User: The target is coatomer subunit zeta from Saponaria officinalis, part of a vesicle coat. Where does this nanobody sit on it?

Target: MAYRDLTPLVKNILLLDSEGKRVAVKYYSDDWGTHAAKLAYEKSVFTKTQKTNARTEAEITMFDNHIVIYKFVQDLHVFVTGGDDENELILDAVLQGFFDAVTLLLRNKVDKSEAL

Starting binder: EVQLVESGGGQVETGGSLRLSCQASGSIDIGTMEAWFRQRPGKEREFVATITGALGFITYGSSVKGRFTISRDNAKSTVYLQMNSLKPEDTAVYYCYAKQGDEPSWGQGTQVTVSS

A model of the two together, with the target as the first chain:
Amino acid sequence: MAYRDLTPLVKNILLLDSEGKRVAVKYYSDDWGTHAAKLAYEKSVFTKTQKTNARTEAEITMFDNHIVIYKFVQDLHVFVTGGDDENELILDAVLQGFFDAVTLLLRNKVDKSEAL
Amino acid sequence: EVQLVESGGGQVETGGSLRLSCQASGSIDIGTMEAWFRQRPGKEREFVATITGALGFITYGSSVKGRFTISRDNAKSTVYLQMNSLKPEDTAVYYCYAKQGDEPSWGQGTQVTVSS
Repeated sequence: MAYRDLTPLVKNILLLDSEGKRVAVKYYSDDWGTHAAKLAYEKSVFTKTQKTNARTEAEITMFDNHIVIYKFVQDLHVFVTGGDDENELILDAVLQGFFDAVTLLLRNKVDKSEAL
Repeated sequence: EVQLVESGGGQVETGGSLRLSCQASGSIDIGTMEAWFRQRPGKEREFVATITGALGFITYGSSVKGRFTISRDNAKSTVYLQMNSLKPEDTAVYYCYAKQGDEPSWGQGTQVTVSS
């Protein structure tokens, strides 16, 4: 029996720092065929979203035929990208799971075990 | 509400292996984040590994990276922790954790003891 793959719903997941640089990225679609195209997308998404208040609730924006759902914690900016025709509630659920993992990592990886 | 039950703990010699299981009583959805934590004697509970919903984004704590592997079987609603190359400092109570939306859940813990 084949496992049902939800990868077509999500085109990428990005974790960027407060300067817009990569912390972790994963691309699931060929929409960004080169490394340069991926970096350009990341810069554009960061520039468009960096001044929004995405700390209490996730925010949604439309960008180049894509839906981008995002949320911030500390200096990290967390993004999930889907196609412009995707179900926003499904993308929000994906974001929430990833955001919770990032938040947990911050509280445990950036914590005392890395400082002295 | 999700209930979590760990199993697979026990005693093993240094360099040995154990596989922990965490079975959830409810459905795991794409918005769920699951993790393993441990509490070593005299220490605070610390992060071991995490895996996100259907996309399976995985991260490890620095002390276990390369030795432990987290995985999930969606059909059985079960998350595993394969622990290889065990050291005495891995002796701890291991806890399964899941967060779905705003609802965190903890298992009761399973003891792992690594003898010299």

Advisor: The site centres on a helical stretch from target I90 to N108, flanked by loop and strand residues such as Y3, L6, K26 and Y28. The binder meets it with all three CDR loops and framework residues including F37 and F47. Numbering is sequential along each chain, not an antibody scheme. Every structure and binding outcome here is predicted, and none is measured.

User: How does the replacement K99→R affect recognition of the target?

Advisor: Binder K99, in CDR3, forms a salt bridge with target D100. Predicted recognition suffers greatly, and the design has no reliable placement. Arginine keeps the charge, so its broader tip may be the difficulty. The starting binder remains the incumbent, the best design so far and the basis for the next.

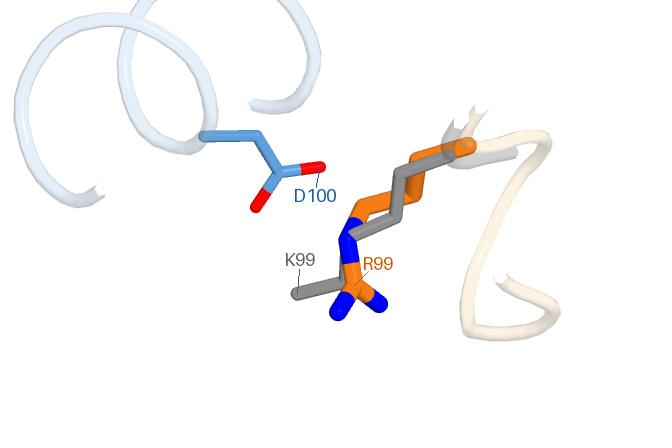
K99→R overlaid on the incumbent's pose near target D100, with the old side chain gray, the new one orange and target residues blue. In every panel, a dashed line is a polar contact in that particular model; a bond that most other predictions lack is treated as absent in the text.

User: Would M33→A/T59→V/P104→E hurt the binder's grip?

Advisor: M33 in CDR1 rests against target D100, A101 and L104, T59 in CDR2 meets target L105, and P104 in CDR3 has no lasting contact. Yes, predicted binding weakens sharply. A33 keeps only target D100, and binder F47 loses target L104. Although V59 adds target A115 and L116 and E104 grazes target R107, these gains may not offset uncovering the helix.

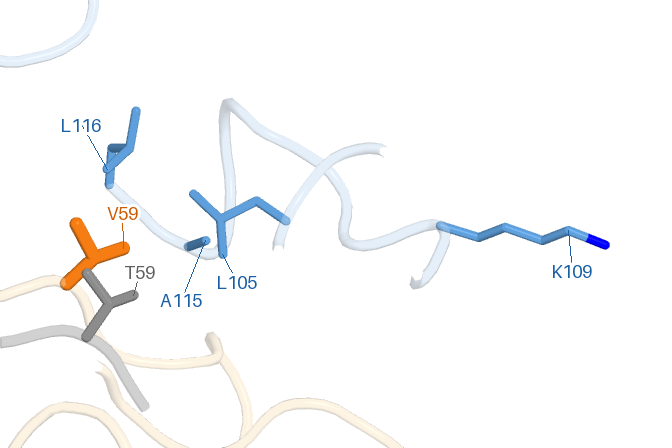
T59→V with target L105, K109, A115 and L116.

User: How would binding shift with G31→V/L55→I?

Advisor: G31 in CDR1 brushes target A93 and G97, while L55 in CDR2 lies against target L6, V10 and Y28. Binding is expected to weaken greatly. No dependable pose emerges, and this pair alone cannot show which replacement is responsible.

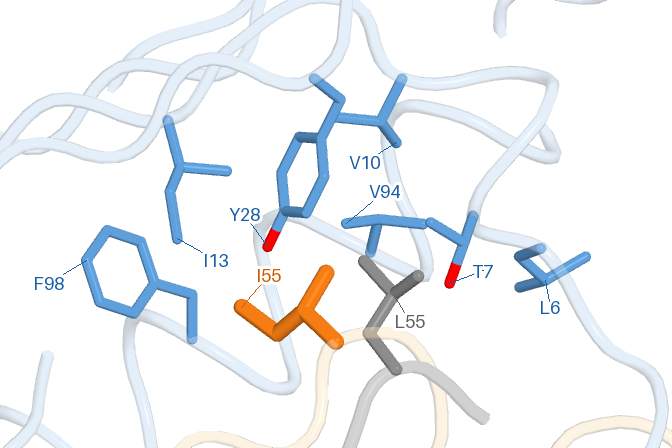
L55→I with target L6, V10, I13, Y28, V94 and F98.

User: Does M33→A/T59→V enhance binding?

Advisor: Binder M33 covers target D100, A101 and L104, and binder T59 touches neighbouring L105. No, predicted binding falls steeply, with no settled pose. The pair is therefore unfavorable even without P104→E.

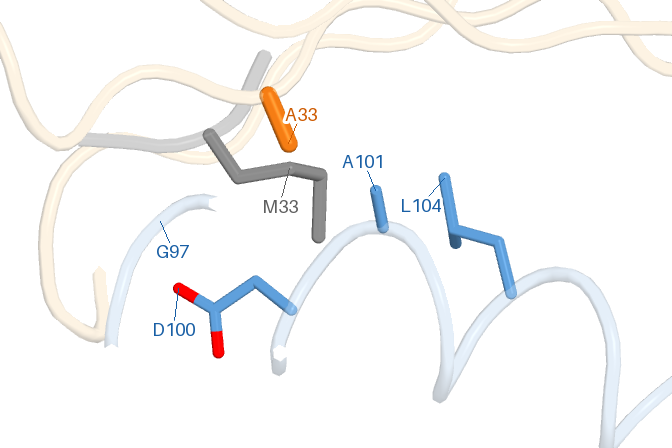
M33→A with target G97, D100, A101 and L104.

User: Where does T59→V alone stand relative to the incumbent?

Advisor: The threonine leans on target L105. This design falls behind in predicted binding. Valine, similar in shape but lacking the hydroxyl, keeps target L105 and adds A115, so the contacts do not explain the decline.

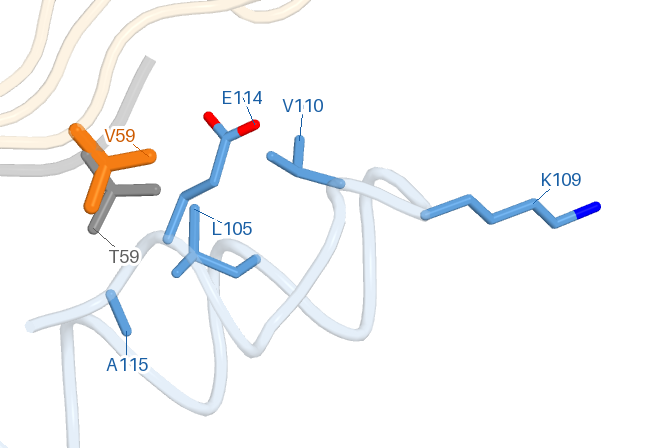
T59→V with target L105, K109, V110, E114 and A115.

User: What does M33→A alone do to recognition?

Advisor: The methionine spans target D100, A101 and L104. Modelled recognition suffers badly, and the binder cannot be placed with confidence. Alanine is probably too short to cover this part of the helix, a loss that could account for both earlier designs containing it.

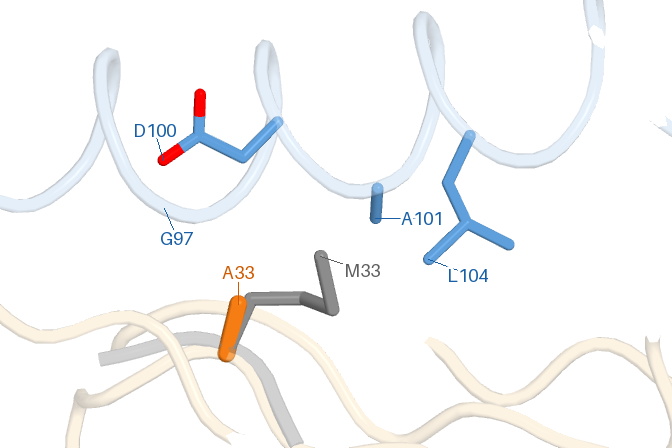
M33→A overlaid on the incumbent's pose, with target G97, D100, A101 and L104.

User: Would M33→A/T59→V/G101→N loosen the grip?

Advisor: Binder M33 and T59 sit along the target helix, and G101 in CDR3 skims target D100. Yes, the computed grip is far weaker, with no trustworthy pose. The added asparagine apparently cannot make up for the missing methionine.

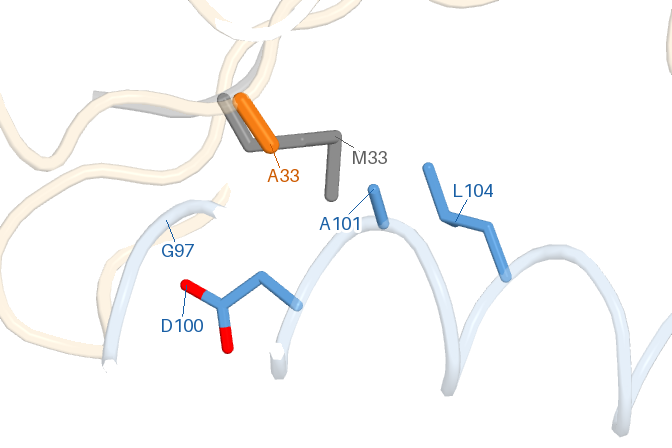
M33→A beside target G97, D100, A101 and L104.

User: How would binding change if the binder took on Y97→F?

Advisor: Y97 in CDR3 presses against target L104. Binding is predicted to weaken. Phenylalanine keeps that contact, and binder F57 gains target Y28. The tyrosine hydroxyl seems useful, though the contacts do not reveal why.

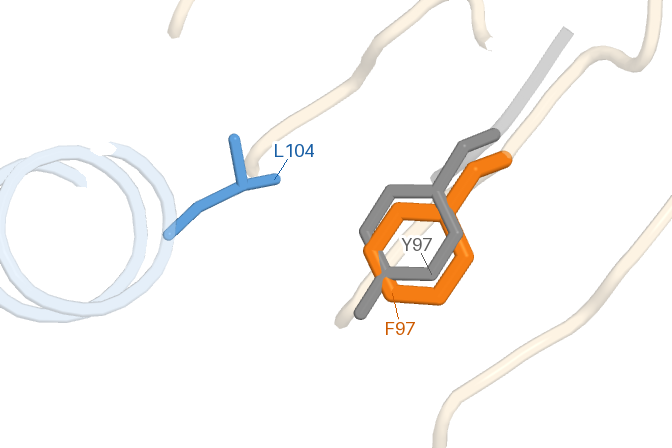
Y97→F with target L104.

User: Does G31→V by itself enhance binding?

Advisor: The glycine lightly touches target A93 and G97. No, it greatly reduces predicted binding and leaves the pose uncertain. There may be no room for a branched side chain so near the helix, or the loop may need a backbone shape that glycine allows.

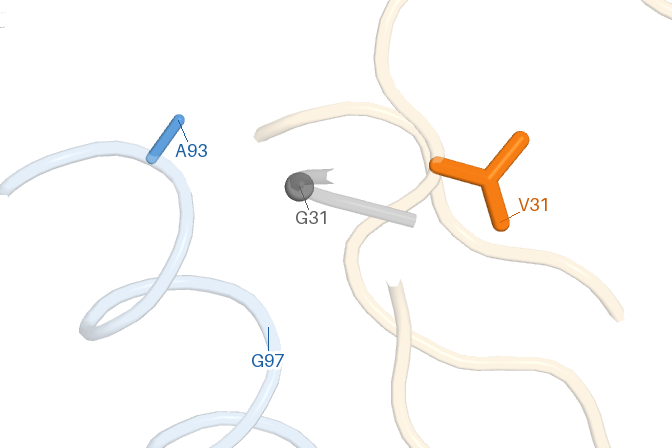
G31→V overlaid on the incumbent's pose, with target A93 and G97.

User: Where does G31→Q stand against the incumbent?

Advisor: This replaces the same glycine facing target A93 and G97. It is predicted to be far behind, again without a reliable pose. A flexible polar side chain fares poorly just as a branched nonpolar one does, suggesting that glycine's smallness or backbone freedom is what matters.

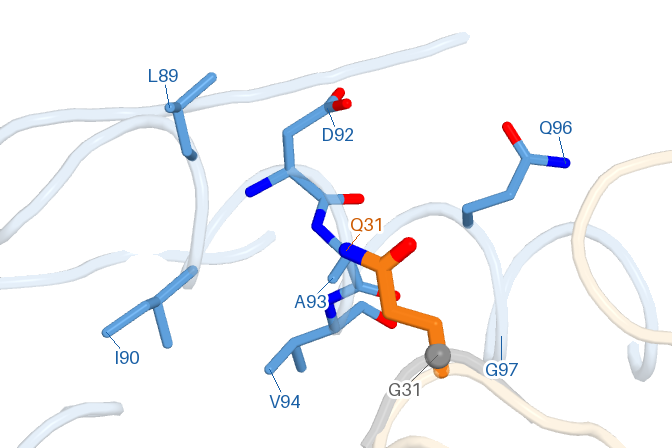
G31→Q overlaid on the incumbent's pose, with target residues including I90, A93, V94, Q96 and G97.

User: Can you explain the effect of M33→W on recognition?

Advisor: Binder M33 lies across target D100, A101 and L104. Predicted recognition suffers severely, and no convincing placement emerges. With both alanine and tryptophan disfavored, this spot probably needs a flexible, medium-sized hydrophobic side chain.

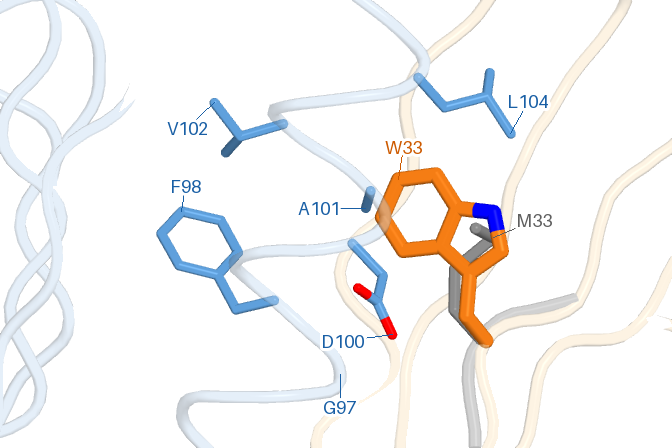
M33→W overlaid on the incumbent's pose, with target G97, F98, D100, A101, V102 and L104.

User: Would L55→I/T59→V/P104→E hurt the grip?

Advisor: Binder L55 meets target L6, V10 and Y28, binder T59 meets target L105, and binder P104 has no steady partner. No, the predicted grip improves, and this design becomes the incumbent with all three replacements.

I55 now nestles against target V10, I13, V94 and F98, with a backbone hydrogen bond to Y28. V59 reaches target L105, A115 and L116, and E104 grazes target R107. Binder F37, T52 and F57 also gain packing on the helix. A better seating of CDR2 on the hydrophobic surface is plausible, but this design isolates no single replacement.

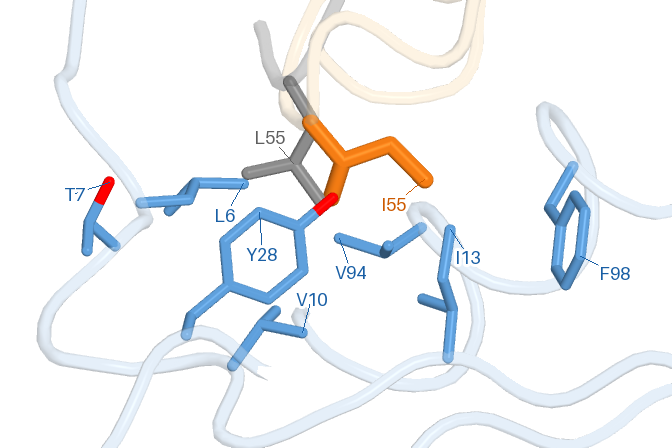
L55→I among target L6, V10, I13, Y28, V94 and F98.

User: How would binding shift with Q100→R/G101→N?

Advisor: In CDR3, Q100 has no persistent contact and G101 brushes target D100. Binding is predicted to strengthen, and both replacements carry forward. R100 just reaches target A93 and Q96, while N101 has no steady partner. In CDR1, I28 now packs against target Y3 and D29 makes a backbone hydrogen bond to it, so the benefit may be indirect.

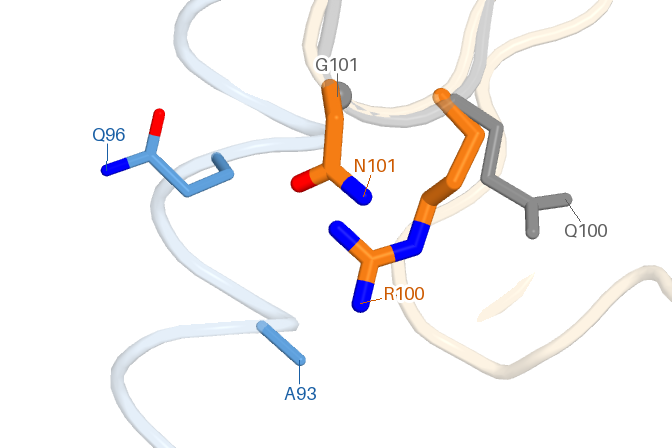
Q100→R/G101→N with target A93 and Q96.

User: Does T52→V enhance binding?

Advisor: T52 in CDR2 only skims target G97, F98 and A101. Yes, modelled binding improves, making this the incumbent. V52 settles against target G97. Binder G53 and A54 gain backbone hydrogen bonds to target Y3, and A54 pairs backbone to backbone with target L6. Binder D29 loses its bond to Y3, and I55 its contact with target V94. Exchanging a hydroxyl for a methyl probably suits this nonpolar patch and lets the loop sit more snugly.

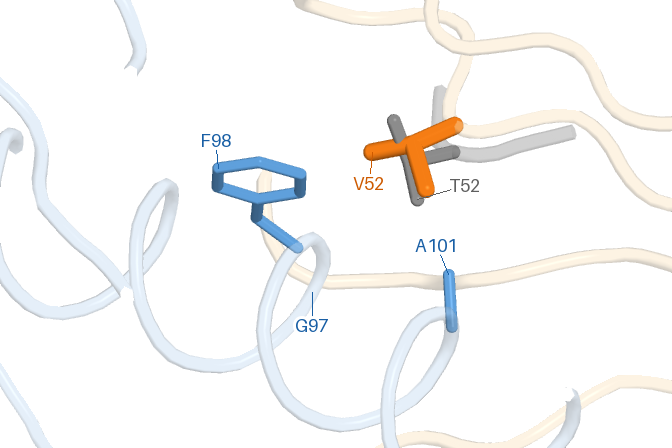
T52→V with target G97, F98 and A101.

User: Where does D29→T/V52→I/A54→L stand relative to that incumbent?

Advisor: D29 in CDR1 grazes target M1 and Y3. In CDR2, V52 rests on target G97, and A54 hydrogen-bonds to target Y3 and L6. The design is far behind in predicted binding. The pose shifts, and although I52 adds target F98, T29 and L54 have no stable contacts and binder G53 loses its bond to target Y3. Extra bulk in CDR2 may displace the loop, though the individual effects cannot be separated.

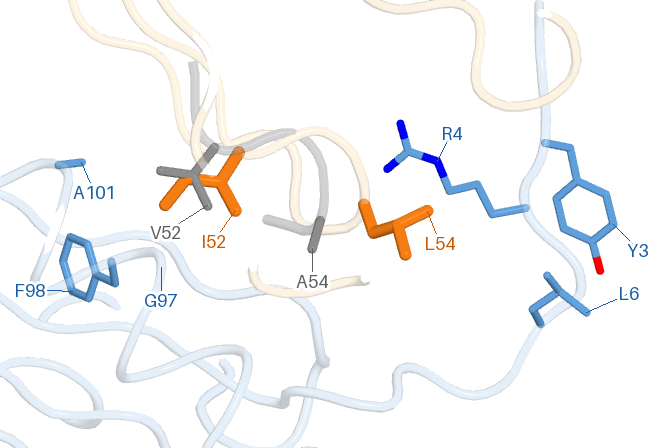
V52→I/A54→L with target Y3, R4, L6, G97, F98 and A101.

User: What effect does E104→R have on recognition?

Advisor: Binder E104 makes glancing contact with target R107. Computed recognition suffers greatly, and the pose is unresolved. The reversal puts a positive charge near target R107, which already has binder K99 close by, so repulsion is a likely cause.

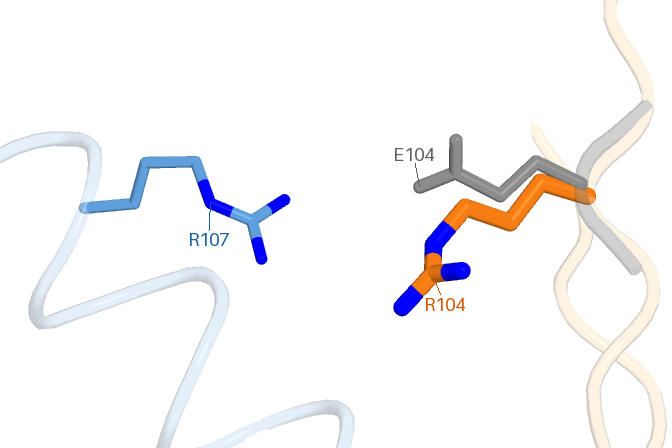
E104→R overlaid on the incumbent's pose, with target R107.

User: Would I55→L/F57→L/N101→G hurt the binder's hold?

Advisor: Binder I55 contacts target V10, I13, Y28 and F98. Its CDR2 neighbour F57 spreads over target I13, F98, A101, L105, A115 and L116, and binder N101 brushes target D100 in the incumbent. Yes, the predicted hold is much weaker. L57 retains only target F98, A115 and L116, while L55 stays well surrounded and G101 still brushes target D100. Losing the aromatic ring may contribute, but it is not the only change.

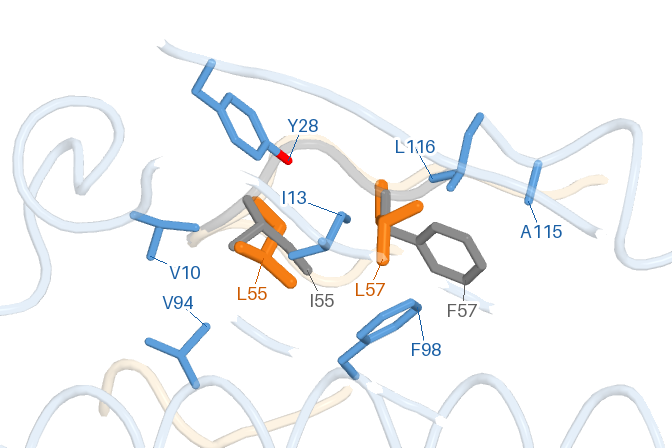
I55→L/F57→L with target V10, I13, Y28, V94, F98, A115 and L116.

User: How would binding move with D29→T/F57→V?

Advisor: Binder D29 lightly touches target M1 and Y3, and F57 covers the hydrophobic patch around target F98. Binding is expected to weaken. T29 keeps the same light contacts, but V57 retains only target L116. That shrunken coverage is the likelier cause, despite a new backbone hydrogen bond from binder G56 to target K26, although neither replacement appears alone.

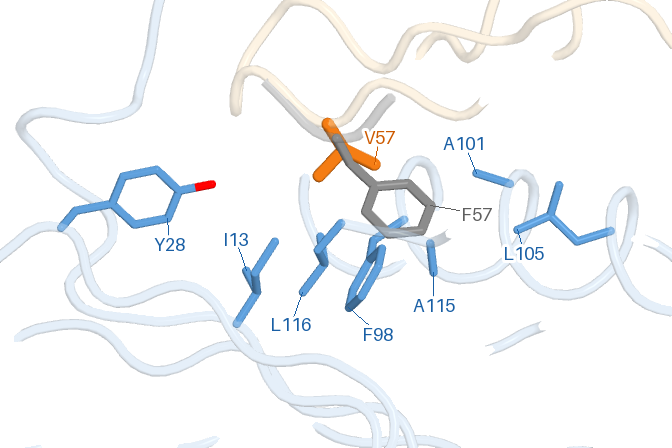
F57→V with target I13, Y28, F98, A101, L105, A115 and L116.

User: Does I55→L alone enhance binding?

Advisor: The isoleucine sits against target V10, I13 and F98, with a backbone hydrogen bond to Y28. No, predicted binding drops sharply. Leucine keeps those contacts and adds target V94, but binder A54 loses its backbone bond with target L6, and binder F57 loses target L105. Isoleucine branches closer to the backbone, which may shape CDR2 so that its neighbours fit. This replacement could also explain the decline with I55→L/F57→L/N101→G.

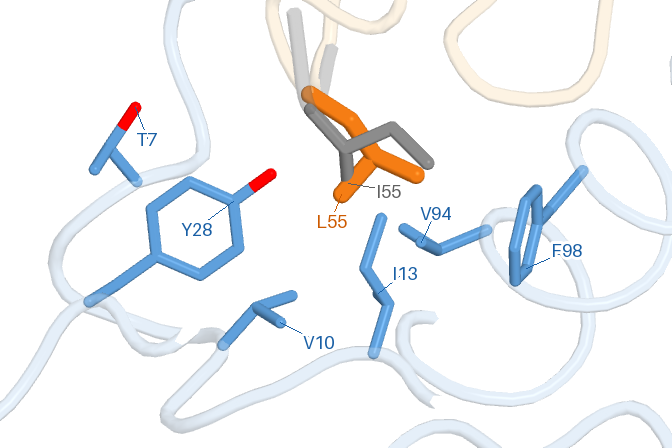
I55→L with target T7, V10, I13, Y28, V94 and F98.

User: Which design is best overall?

Advisor: The incumbent carrying T52→V/L55→I/T59→V/Q100→R/G101→N/P104→E. It is predicted to bind far better than the starting binder, with a confidently modelled interface.

Final binder: EVQLVESGGGQVETGGSLRLSCQASGSIDIGTMEAWFRQRPGKEREFVATIVGAIGFIVYGSSVKGRFTISRDNAKSTVYLQMNSLKPEDTAVYYCYAKRNDEESWGQGTQVTVSS

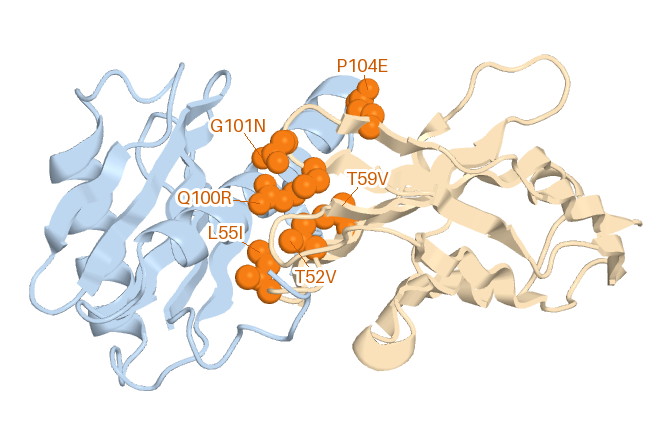
The whole final complex, with the target pale blue, the binder pale orange and side chains that differ from the start as orange spheres.

User: What does this target want from a binder?

Advisor: The predictions favor closely fitted hydrophobic side chains along the helix and the surface beside it. In CDR2, that means valine at 52 against target G97, isoleucine rather than leucine at 55 against target V10, I13 and F98, and probably an aromatic ring at 57. Binder M33, F37 and F47 gather around target L104, while binder I30 covers target L6, I90 and A93.

They also favor polar anchors: backbone hydrogen bonds from binder G53 and A54 to the target's N-terminal loop, and lysine at binder 99 paired with target D100. Framework K65 adds a salt bridge to target E114. Binder V59, R100, N101 and E104 belong to favorable combinations, but none is shown to improve on the starting residue alone, and T59→V by itself lowers predicted binding in the starting binder.

The predictions argue against adding a side chain at binder 31, making 33 much smaller or larger, removing the hydroxyl at 97, or placing arginine at 99 or 104. Less certainly, they disfavor enlarging 52 and 54 together or shrinking 57. On this surface, the shape of a side chain appears to matter as much as its chemical class.